The target is a transcriptional regulator from Paenibacillaceae.

Target sequence: MTLYRIGELAKAAHTSERTIDYYTKLGLIAPESRSVKNYRLYSHETLVALERINQLKQEKYTLDEIKSIMSKWNAATSENDVSDRLAELELQMQRLEREVKALEPVINGLKPVQARRALAALLPQGVACMEAIKLLLTQGPPM

Starting binder: MTEEDLERILRRIPTRRSRRRAIRILRIARRWAAFFMKYADDPEIYRELRREYEDLSEIIDLLEANQ

Computed backbone of the complex, before any changes:
Amino acid sequence: MTLYRIGELAKAAHTSERTIDYYTKLGLIAPESRSVKNYRLYSHETLVALERINQLKQEKYTLDEIKSIMSKWNAATSENDVSDRLAELELQMQRLEREVKALEPVINGLKPVQARRALAALLPQGVACMEAIKLLLTQGPPM
Amino acid sequence: MTEEDLERILRRIPTRRSRRRAIRILRIARRWAAFFMKYADDPEIYRELRREYEDLSEIIDLLEANQ
């Protein structure tokens, strides 16, 4: 089992010790143990968690949203993997819905022909997305 | 939709909490289908979107009946 001091973790996660300390104080991550000299020791799962937090920041989630995602993720992995997958899908769908709502005023301001042209490139992708959602929720991988 | 299909869907989404979440997701997708139908001028695309809307509605109805 590989354990990291805070400096080693920061280097591995391409972040700063200040950031790791901040996330620890917020409860987003936790040390696995403390060394004989009372240094915080973090696990490889913490490195995975940091990479996920960084990805969510790049996708423009707020810190409060990230905290909620990580909390639900931790609960799901201990008790219900299906609930975790649905929670993640719902967040992605809500993000996409916010983007669509932001476009509605622009689309509604166009003449009907212009609106159809603006949406034409998106229609096949929209249908494919709806099919993927149906399959994810109703069929799942073959067993 | 067959009874076997219904049972498979309910087994895949087994808890009340999961079903409520799935309904919220499916309602978003159904709103997208309705939005795109307003602007589809290709009859084949329109029929495909209508089919998607109807399929999503069937699944929503199933899950709502089994909360």
């Amino acid at each position: 089992m590989t354990l990291y001091r805070i400096g080693e973790l920061a280097k591995a996660a391409h972040t700063s010790e200040r950031t790791i300390d901040y996330y620890t104080k917020l409860g987003l991550i936790a040390p696995e143990s403390r060394s004989v000299k009372n240094y915080r020791l973090y696990s490889h799962e913490t490195l995975v968690a940091l990479e996920r937090i960084n990805q969510l920041k790049q996708e423009k989630y707020t810190l409060d949203e990230i905290k909620s995602i990580m909390s639900k993720w931790n609960a799901a992995t201990s008790e219900n993997d299906v609930s975790d997958r649905l929670a993640e899908l719902e967040l992605q769908m809500q993000r996409l819905e916010r983007e669509v709502k932001a476009l509605e005023p622009v689309i509604n301001g166009l003449k009907p022909v212009q609106a159809r042209r603006a949406l034409a490139a998106l229609l096949p992708q929209g249908v494919a997305c709806m099919e993927a959602i149906k399959l994810l929720l109703t069929q799942g991988p073959p067993m | 939709m067959t009874e076997e299909d219904l049972e498979r869907i309910l087994r895949r989404i087994p808890t009340r909490r999961s079903r409520r979440r799935a309904i919220r997701i499916l309602r978003i997708a159904r709103r997208w289908a309705a939005f795109f139908m307003k602007y589809a001028d290709d009859p084949e695309i329109y029929r495909e979107l209508r089919r998607e809307y109807e399929d999503l509605s069937e699944i929503i109805d199933l899950l709502e009946a089994n909360q």

All structures and binding changes here are computed predictions, not laboratory measurements.

## Step 1: position 52

Introduced into the starting binder, E to H at position 52 improves the predicted affinity. The glutamate forms a salt bridge with target K134 but sits close to the like charge of target E131. Histidine hydrogen-bonds to that lysine and adds packing on target V127, so it plausibly relieves a repulsion while keeping a polar partner. This variant becomes the working design.

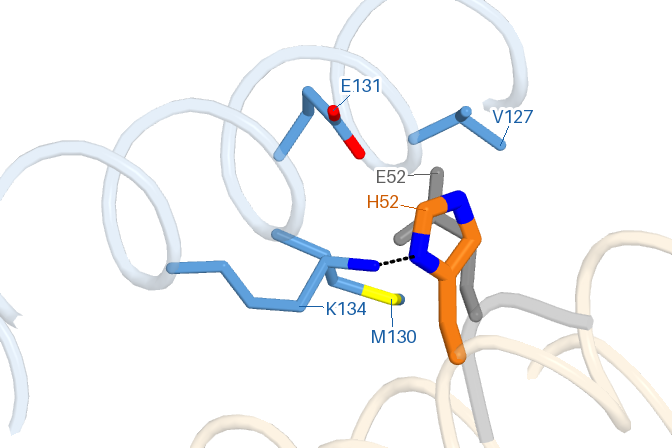
E to H at position 52, with the old side chain gray, the new one orange, and target V127, M130, E131 and K134 blue. Dashes in these pictures mark polar contacts in a single prediction; the text counts only contacts that most of the models share.

## Step 2: positions 8 and 21

Judged against the working design, a variant with R to L at both positions 8 and 21 has a looser predicted hold. Binder R8 lies against target T138, while binder R21 covers target L86 and A87 and pairs with E90. The variant cannot be placed reliably on the target, so its contacts offer no explanation. Neither replacement is kept.

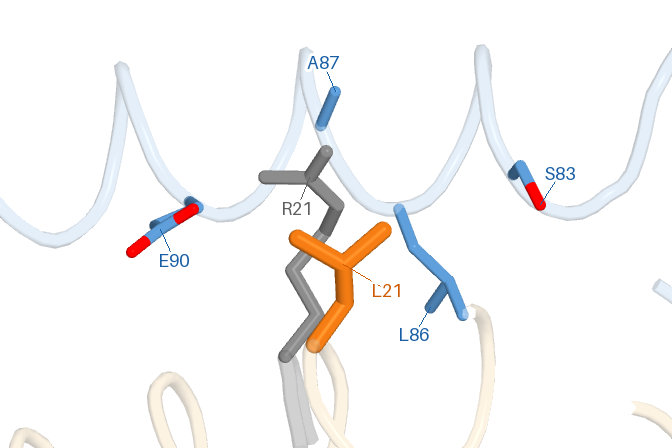
R to L at position 21, with target S83, L86, A87 and E90.

## Step 3: positions 28 and 55

Given I to W at position 28 and D to N at position 55, the binder is expected to fall short of the working design. Tryptophan meets the same target residues as isoleucine, M93, Q94 and E97, while neutral asparagine gives up the salt bridge to target K134. Either the added bulk or the missing charge could be responsible, and both replacements are dropped.

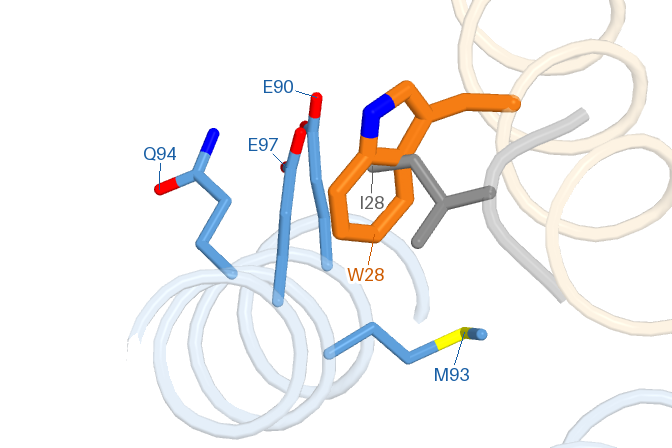
I to W at position 28, with target M93, Q94 and E97.

## Step 4: positions 25 and 49

The variant with I to F at position 25 and L to V at position 49 is predicted to bind worse. Phenylalanine occupies the same largely hydrophobic patch as isoleucine, including target L86, L89, M93 and I133. In helix 3, the shorter valine loses target L123 and only grazes V127. Crowding at one site or thinner packing at the other may explain the loss. The working design stands.

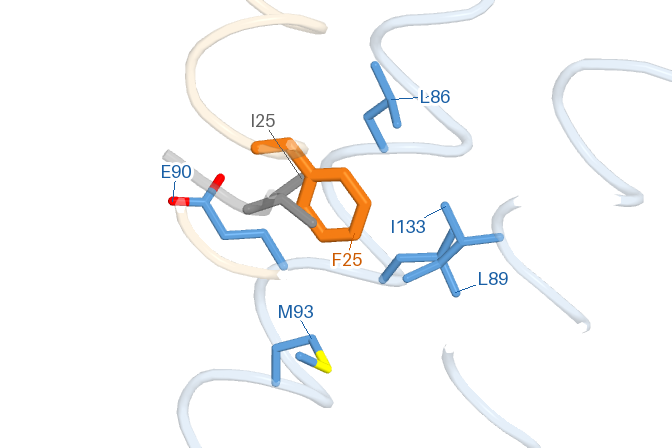
I to F at position 25, among target L86, L89, E90, M93 and I133.

## Step 5: position 45

Modelled against the target, I to A at position 45 brings essentially no change in affinity. The isoleucine in helix 3 rests on target L123, whereas alanine has no stable partner. That contact appears dispensable, though with nothing gained the working design keeps isoleucine.

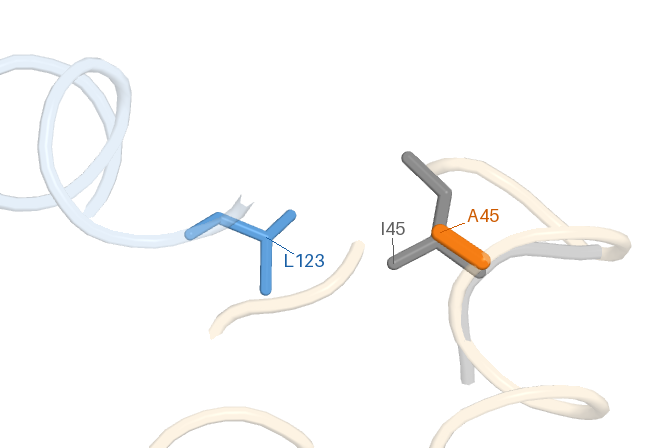
I to A at position 45, with target L123.

## Step 6: positions 17 and 39

Introduced together, R to T at position 17 and Y to Q at position 39 compromise the predicted affinity. Binder R17 has only a marginal contact with target S83 to lose. Binder Y39 lies against target I107, A115 and L119 and hydrogen-bonds to N108, and glutamine retains only L119. Losing the ring is the likelier cause, although it is not tested alone. Both replacements are set aside.

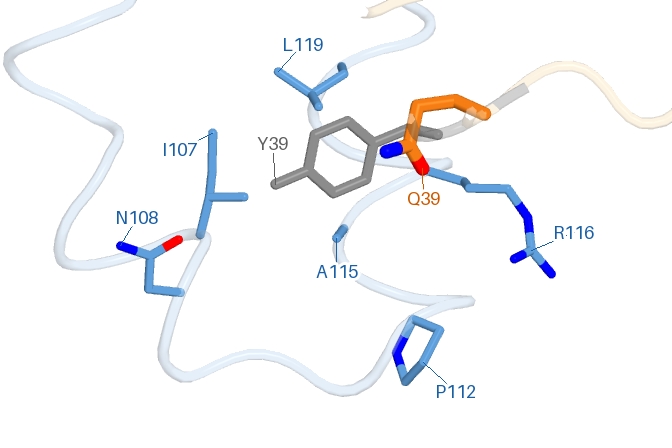
Y to Q at position 39, with target I107, N108, A115 and L119.

## Step 7: position 12

Compared with the working design, the variant with R to M at position 12 has a far looser predicted hold. This helix 1 arginine hydrogen-bonds to the backbone of target L136 and lies along T138 and G140. Methionine has no side-chain donor for such bonds, which may matter, but the variant has no dependable modelled placement to check this against. Arginine stays.

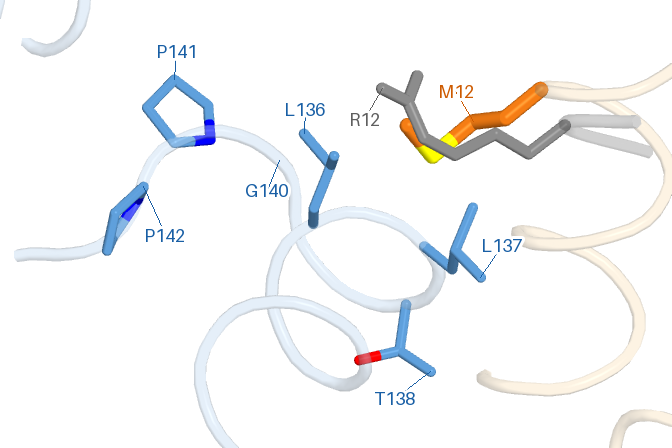
R to M at position 12, with target L136, T138 and G140.

## Step 8: position 12 again

Given R to K at position 12, the variant is expected to bind less well than the working design. Lysine keeps the charge but bonds to the target backbone at Q139 and G140 instead of L136. Elsewhere, binder W32 loses its hydrogen bond to target E97. Charge alone seems insufficient, and arginine, whose broad head offers more hydrogen-bond donors, is retained.

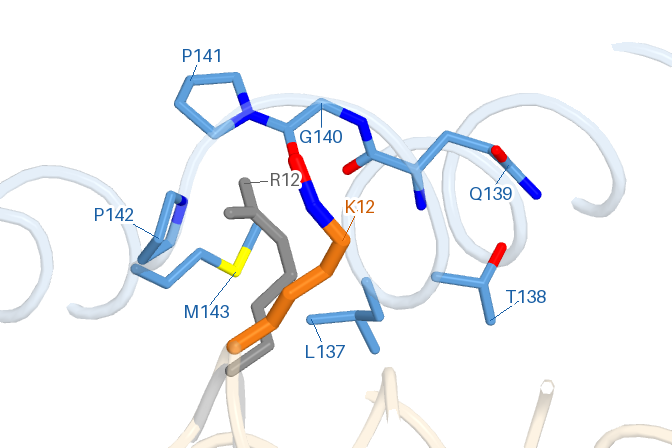
R to K at position 12, with target T138, Q139, G140, P142 and M143.

## Step 9: positions 9 and 29

The variant with I to V at position 9 and A to V at position 29 is predicted to bind better. Binder position 9 keeps target T138 but releases L137. In helix 2, valine settles against target M130 and I133, which alanine scarcely reaches. Filling that hydrophobic gap is a plausible benefit, but the two effects cannot be separated. Both replacements enter the working design.

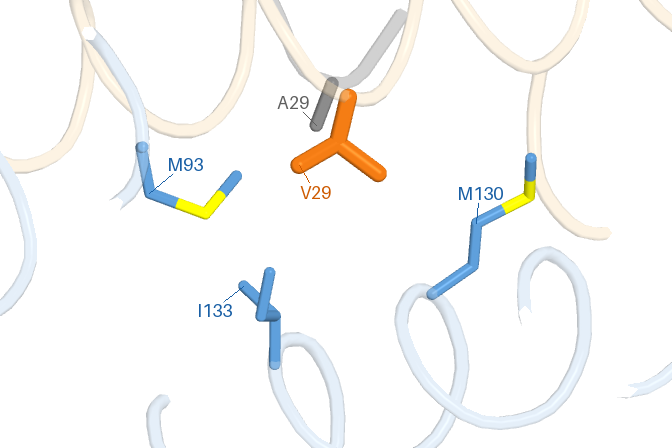
A to V at position 29, with target M93, M130 and I133.

## Step 10: positions 21 and 40

R to I at position 21 with A to T at position 40 yields a computed gain in affinity. Isoleucine gives up the salt bridge to target E90, keeps L86 and A87, and adds S83. The loop threonine just brushes target L123, where alanine has no steady contact. Neither replacement can be credited alone, but this salt bridge appears not to be essential. Both are carried forward.

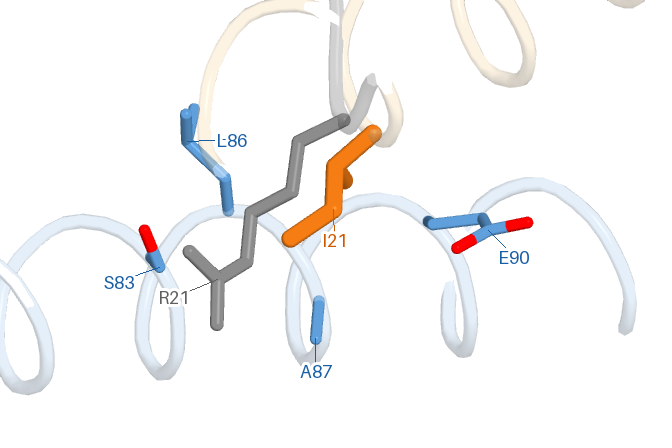
R to I at position 21, with the old binder overlaid on the new pose beside target S83, L86, A87 and E90.

## Step 11: position 13

Introduced into the binder's first connecting loop, I to T at position 13 improves the predicted affinity. Isoleucine presses on target L137, while threonine only skims it and L86. The binder shifts, bringing its V9 onto target L137 and its D5 and R8 onto target T138. The benefit may come from this reseating more than from threonine's own contacts. The replacement is kept.

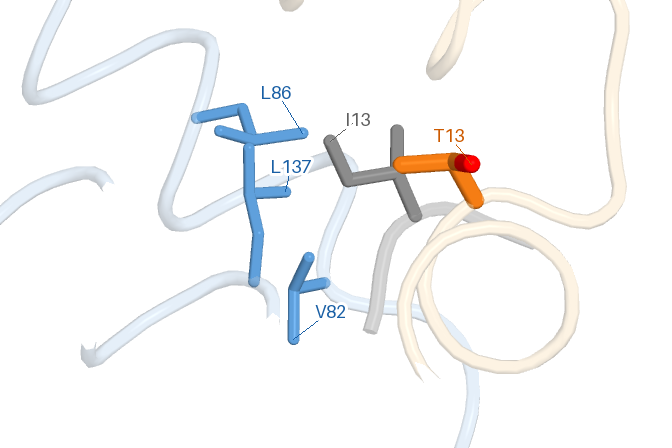
I to T at position 13, with the old binder overlaid on the new pose beside target V82, L86 and L137.

## Step 12: position 31

Judged against the working design, R to D at position 31 loosens the modelled hold. From helix 2, arginine forms salt bridges with target E97 and E104 and lies against K101. Aspartate makes no lasting contact, and is presumably both too short and unsuitably charged for this acidic stretch. The working design keeps arginine.

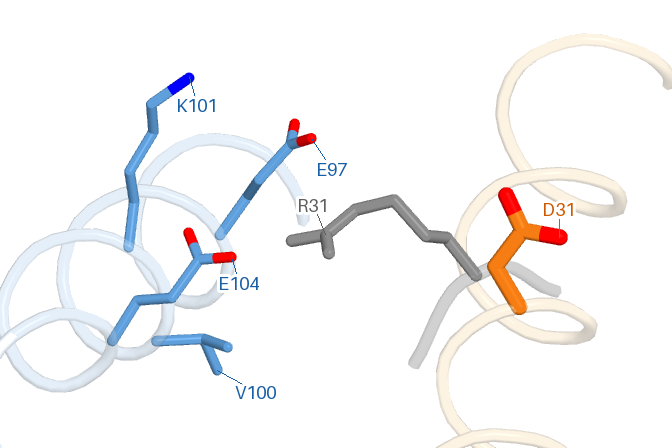
R to D at position 31, with target E97, K101 and E104.

## Step 13: position 32

Given W to Y at position 32, the variant is expected to fall far short of the working design. Tryptophan sits among target M93, L96, V100 and C129 and hydrogen-bonds to E97. Tyrosine loses target C129, and its hydrogen bond goes to the E97 backbone. The larger indole seems to span this hydrophobic site in a way a single ring cannot, and it stays.

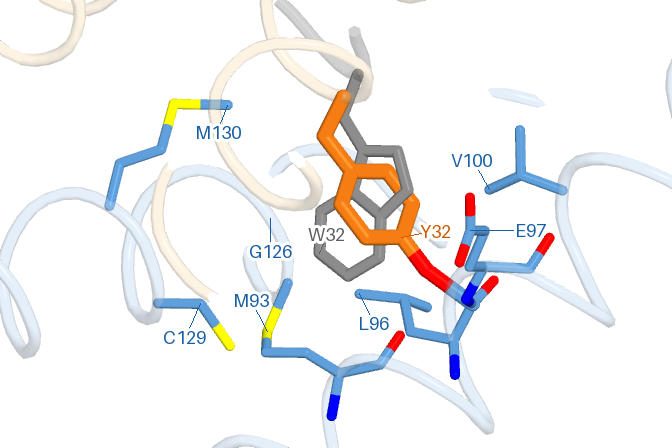
W to Y at position 32, among target M93, L96, E97, V100 and C129.

## Step 14: positions 21 and 24

The variant with I to R at position 21 and R to K at position 24 is predicted to bind better. The returning arginine keeps target L86 and A87 and restores a salt bridge to E90. Lysine preserves position 24's bridge to that glutamate and also lies against it. Elsewhere, binder F35 gains target V100 and L103. This pairing may suit the acidic site, though the individual contributions are unresolved. Both replacements join the working design.

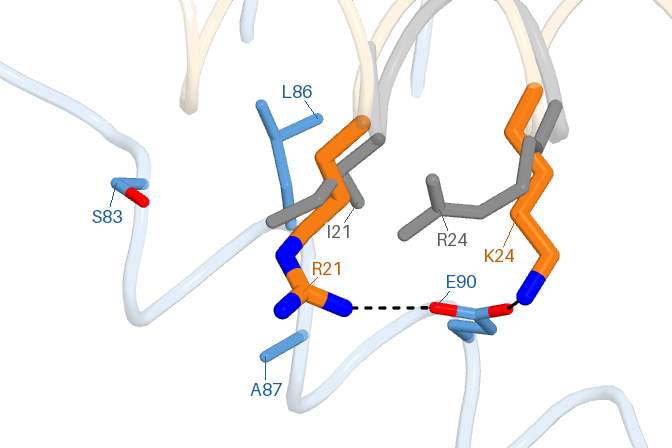
I to R at position 21 and R to K at position 24, with target L86, A87 and E90.

## Step 15: position 8

Modelled against the target, R to P at position 8 brings a large loss in affinity. Arginine hydrogen-bonds to the backbone of target T138 and also touches Q139, while proline merely rests on T138. Proline lacks a backbone amide hydrogen and may also distort helix 1, consistent with binder D5 losing its target contact. The replacement is dropped.

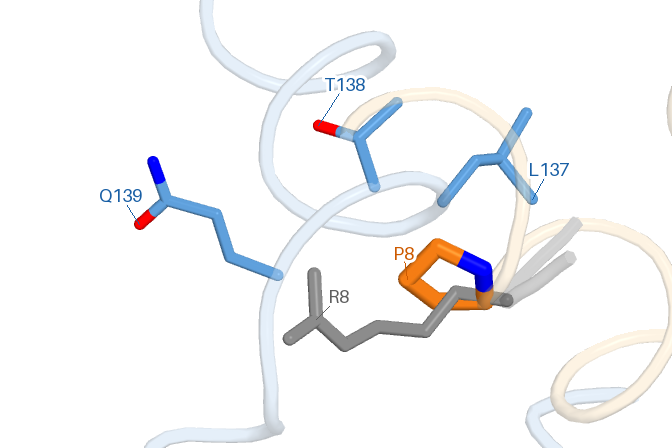
R to P at position 8, with target L137, T138 and Q139.

## Step 16: positions 32 and 38

Introduced together, W to I at position 32 and K to Q at position 38 severely compromise the predicted affinity. Isoleucine still touches target L96 and E97 but loses M93, V100, G126, C129 and the hydrogen bond. Binder position 38 has no steady partner in either form. Step 13 makes the missing tryptophan the likely cause, without excluding an effect of the glutamine. Neither replacement is kept.

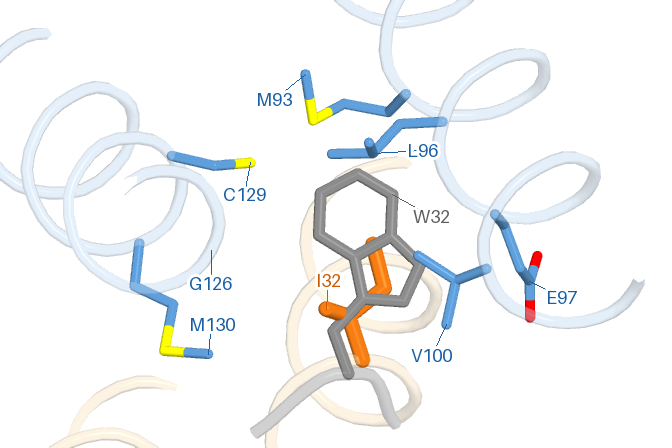
W to I at position 32, among target M93, L96, E97, V100, G126 and C129.

## Step 17: position 59

Judged against the working design, I to M at position 59 leaves the predicted hold about the same. Methionine reaches from helix 3 onto target K134 and L137, which isoleucine only grazes. The added packing brings no evident benefit, and isoleucine stays.

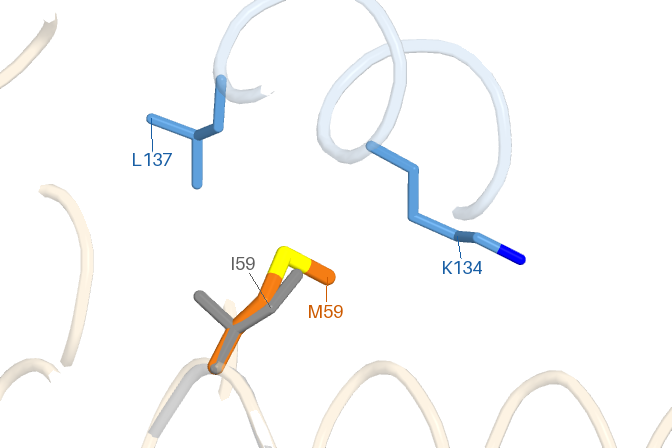
I to M at position 59, with the old binder overlaid on the new pose beside target K134 and L137.

## The final design and what the predictions favor

The working design from step 14 is the best of the series and is predicted to bind far better than the start. It differs from the starting binder by V9, T13, K24, V29, T40 and H52.

Final binder: MTEEDLERVLRRTPTRRSRRRAIKILRIVRRWAAFFMKYTDDPEIYRELRRHYEDLSEIIDLLEANQ

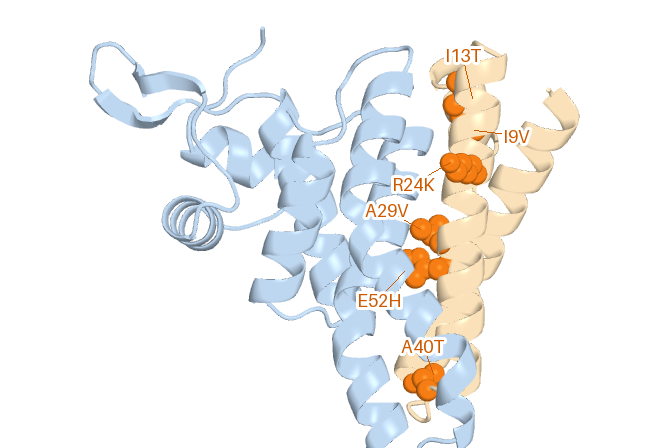
The final complex, with the target pale blue, the binder pale orange and the side chains that differ from the start as orange spheres.

The predictions favor a hydrophobic face on binder helix 2, centered on W32, whose indole combines broad packing with a hydrogen bond to target E97. Binder I25 and V29 supply branched side chains near target M93 and I133, and binder Y39 offers a ring and a hydroxyl to target I107 and N108, though the evidence for these comes from paired replacements. Binder F35 and F36 extend this face but are never varied.

Along the edges, the predictions favor complementary charge: binder R31 facing target E97 and E104, and binder R21 and K24 facing target E90. In helix 3, histidine is preferred to glutamate at position 52, near target E131, and binder D55 pairs with target K134. Against the target's C-terminal stretch, the favored binder has an unbroken helix 1, arginine at position 12 and threonine at position 13. Binder positions 45 and 59 appear more tolerant.

The changes to avoid, according to the predictions, are a smaller side chain at binder position 32, methionine or even lysine at 12, an acid at 31 and proline at 8.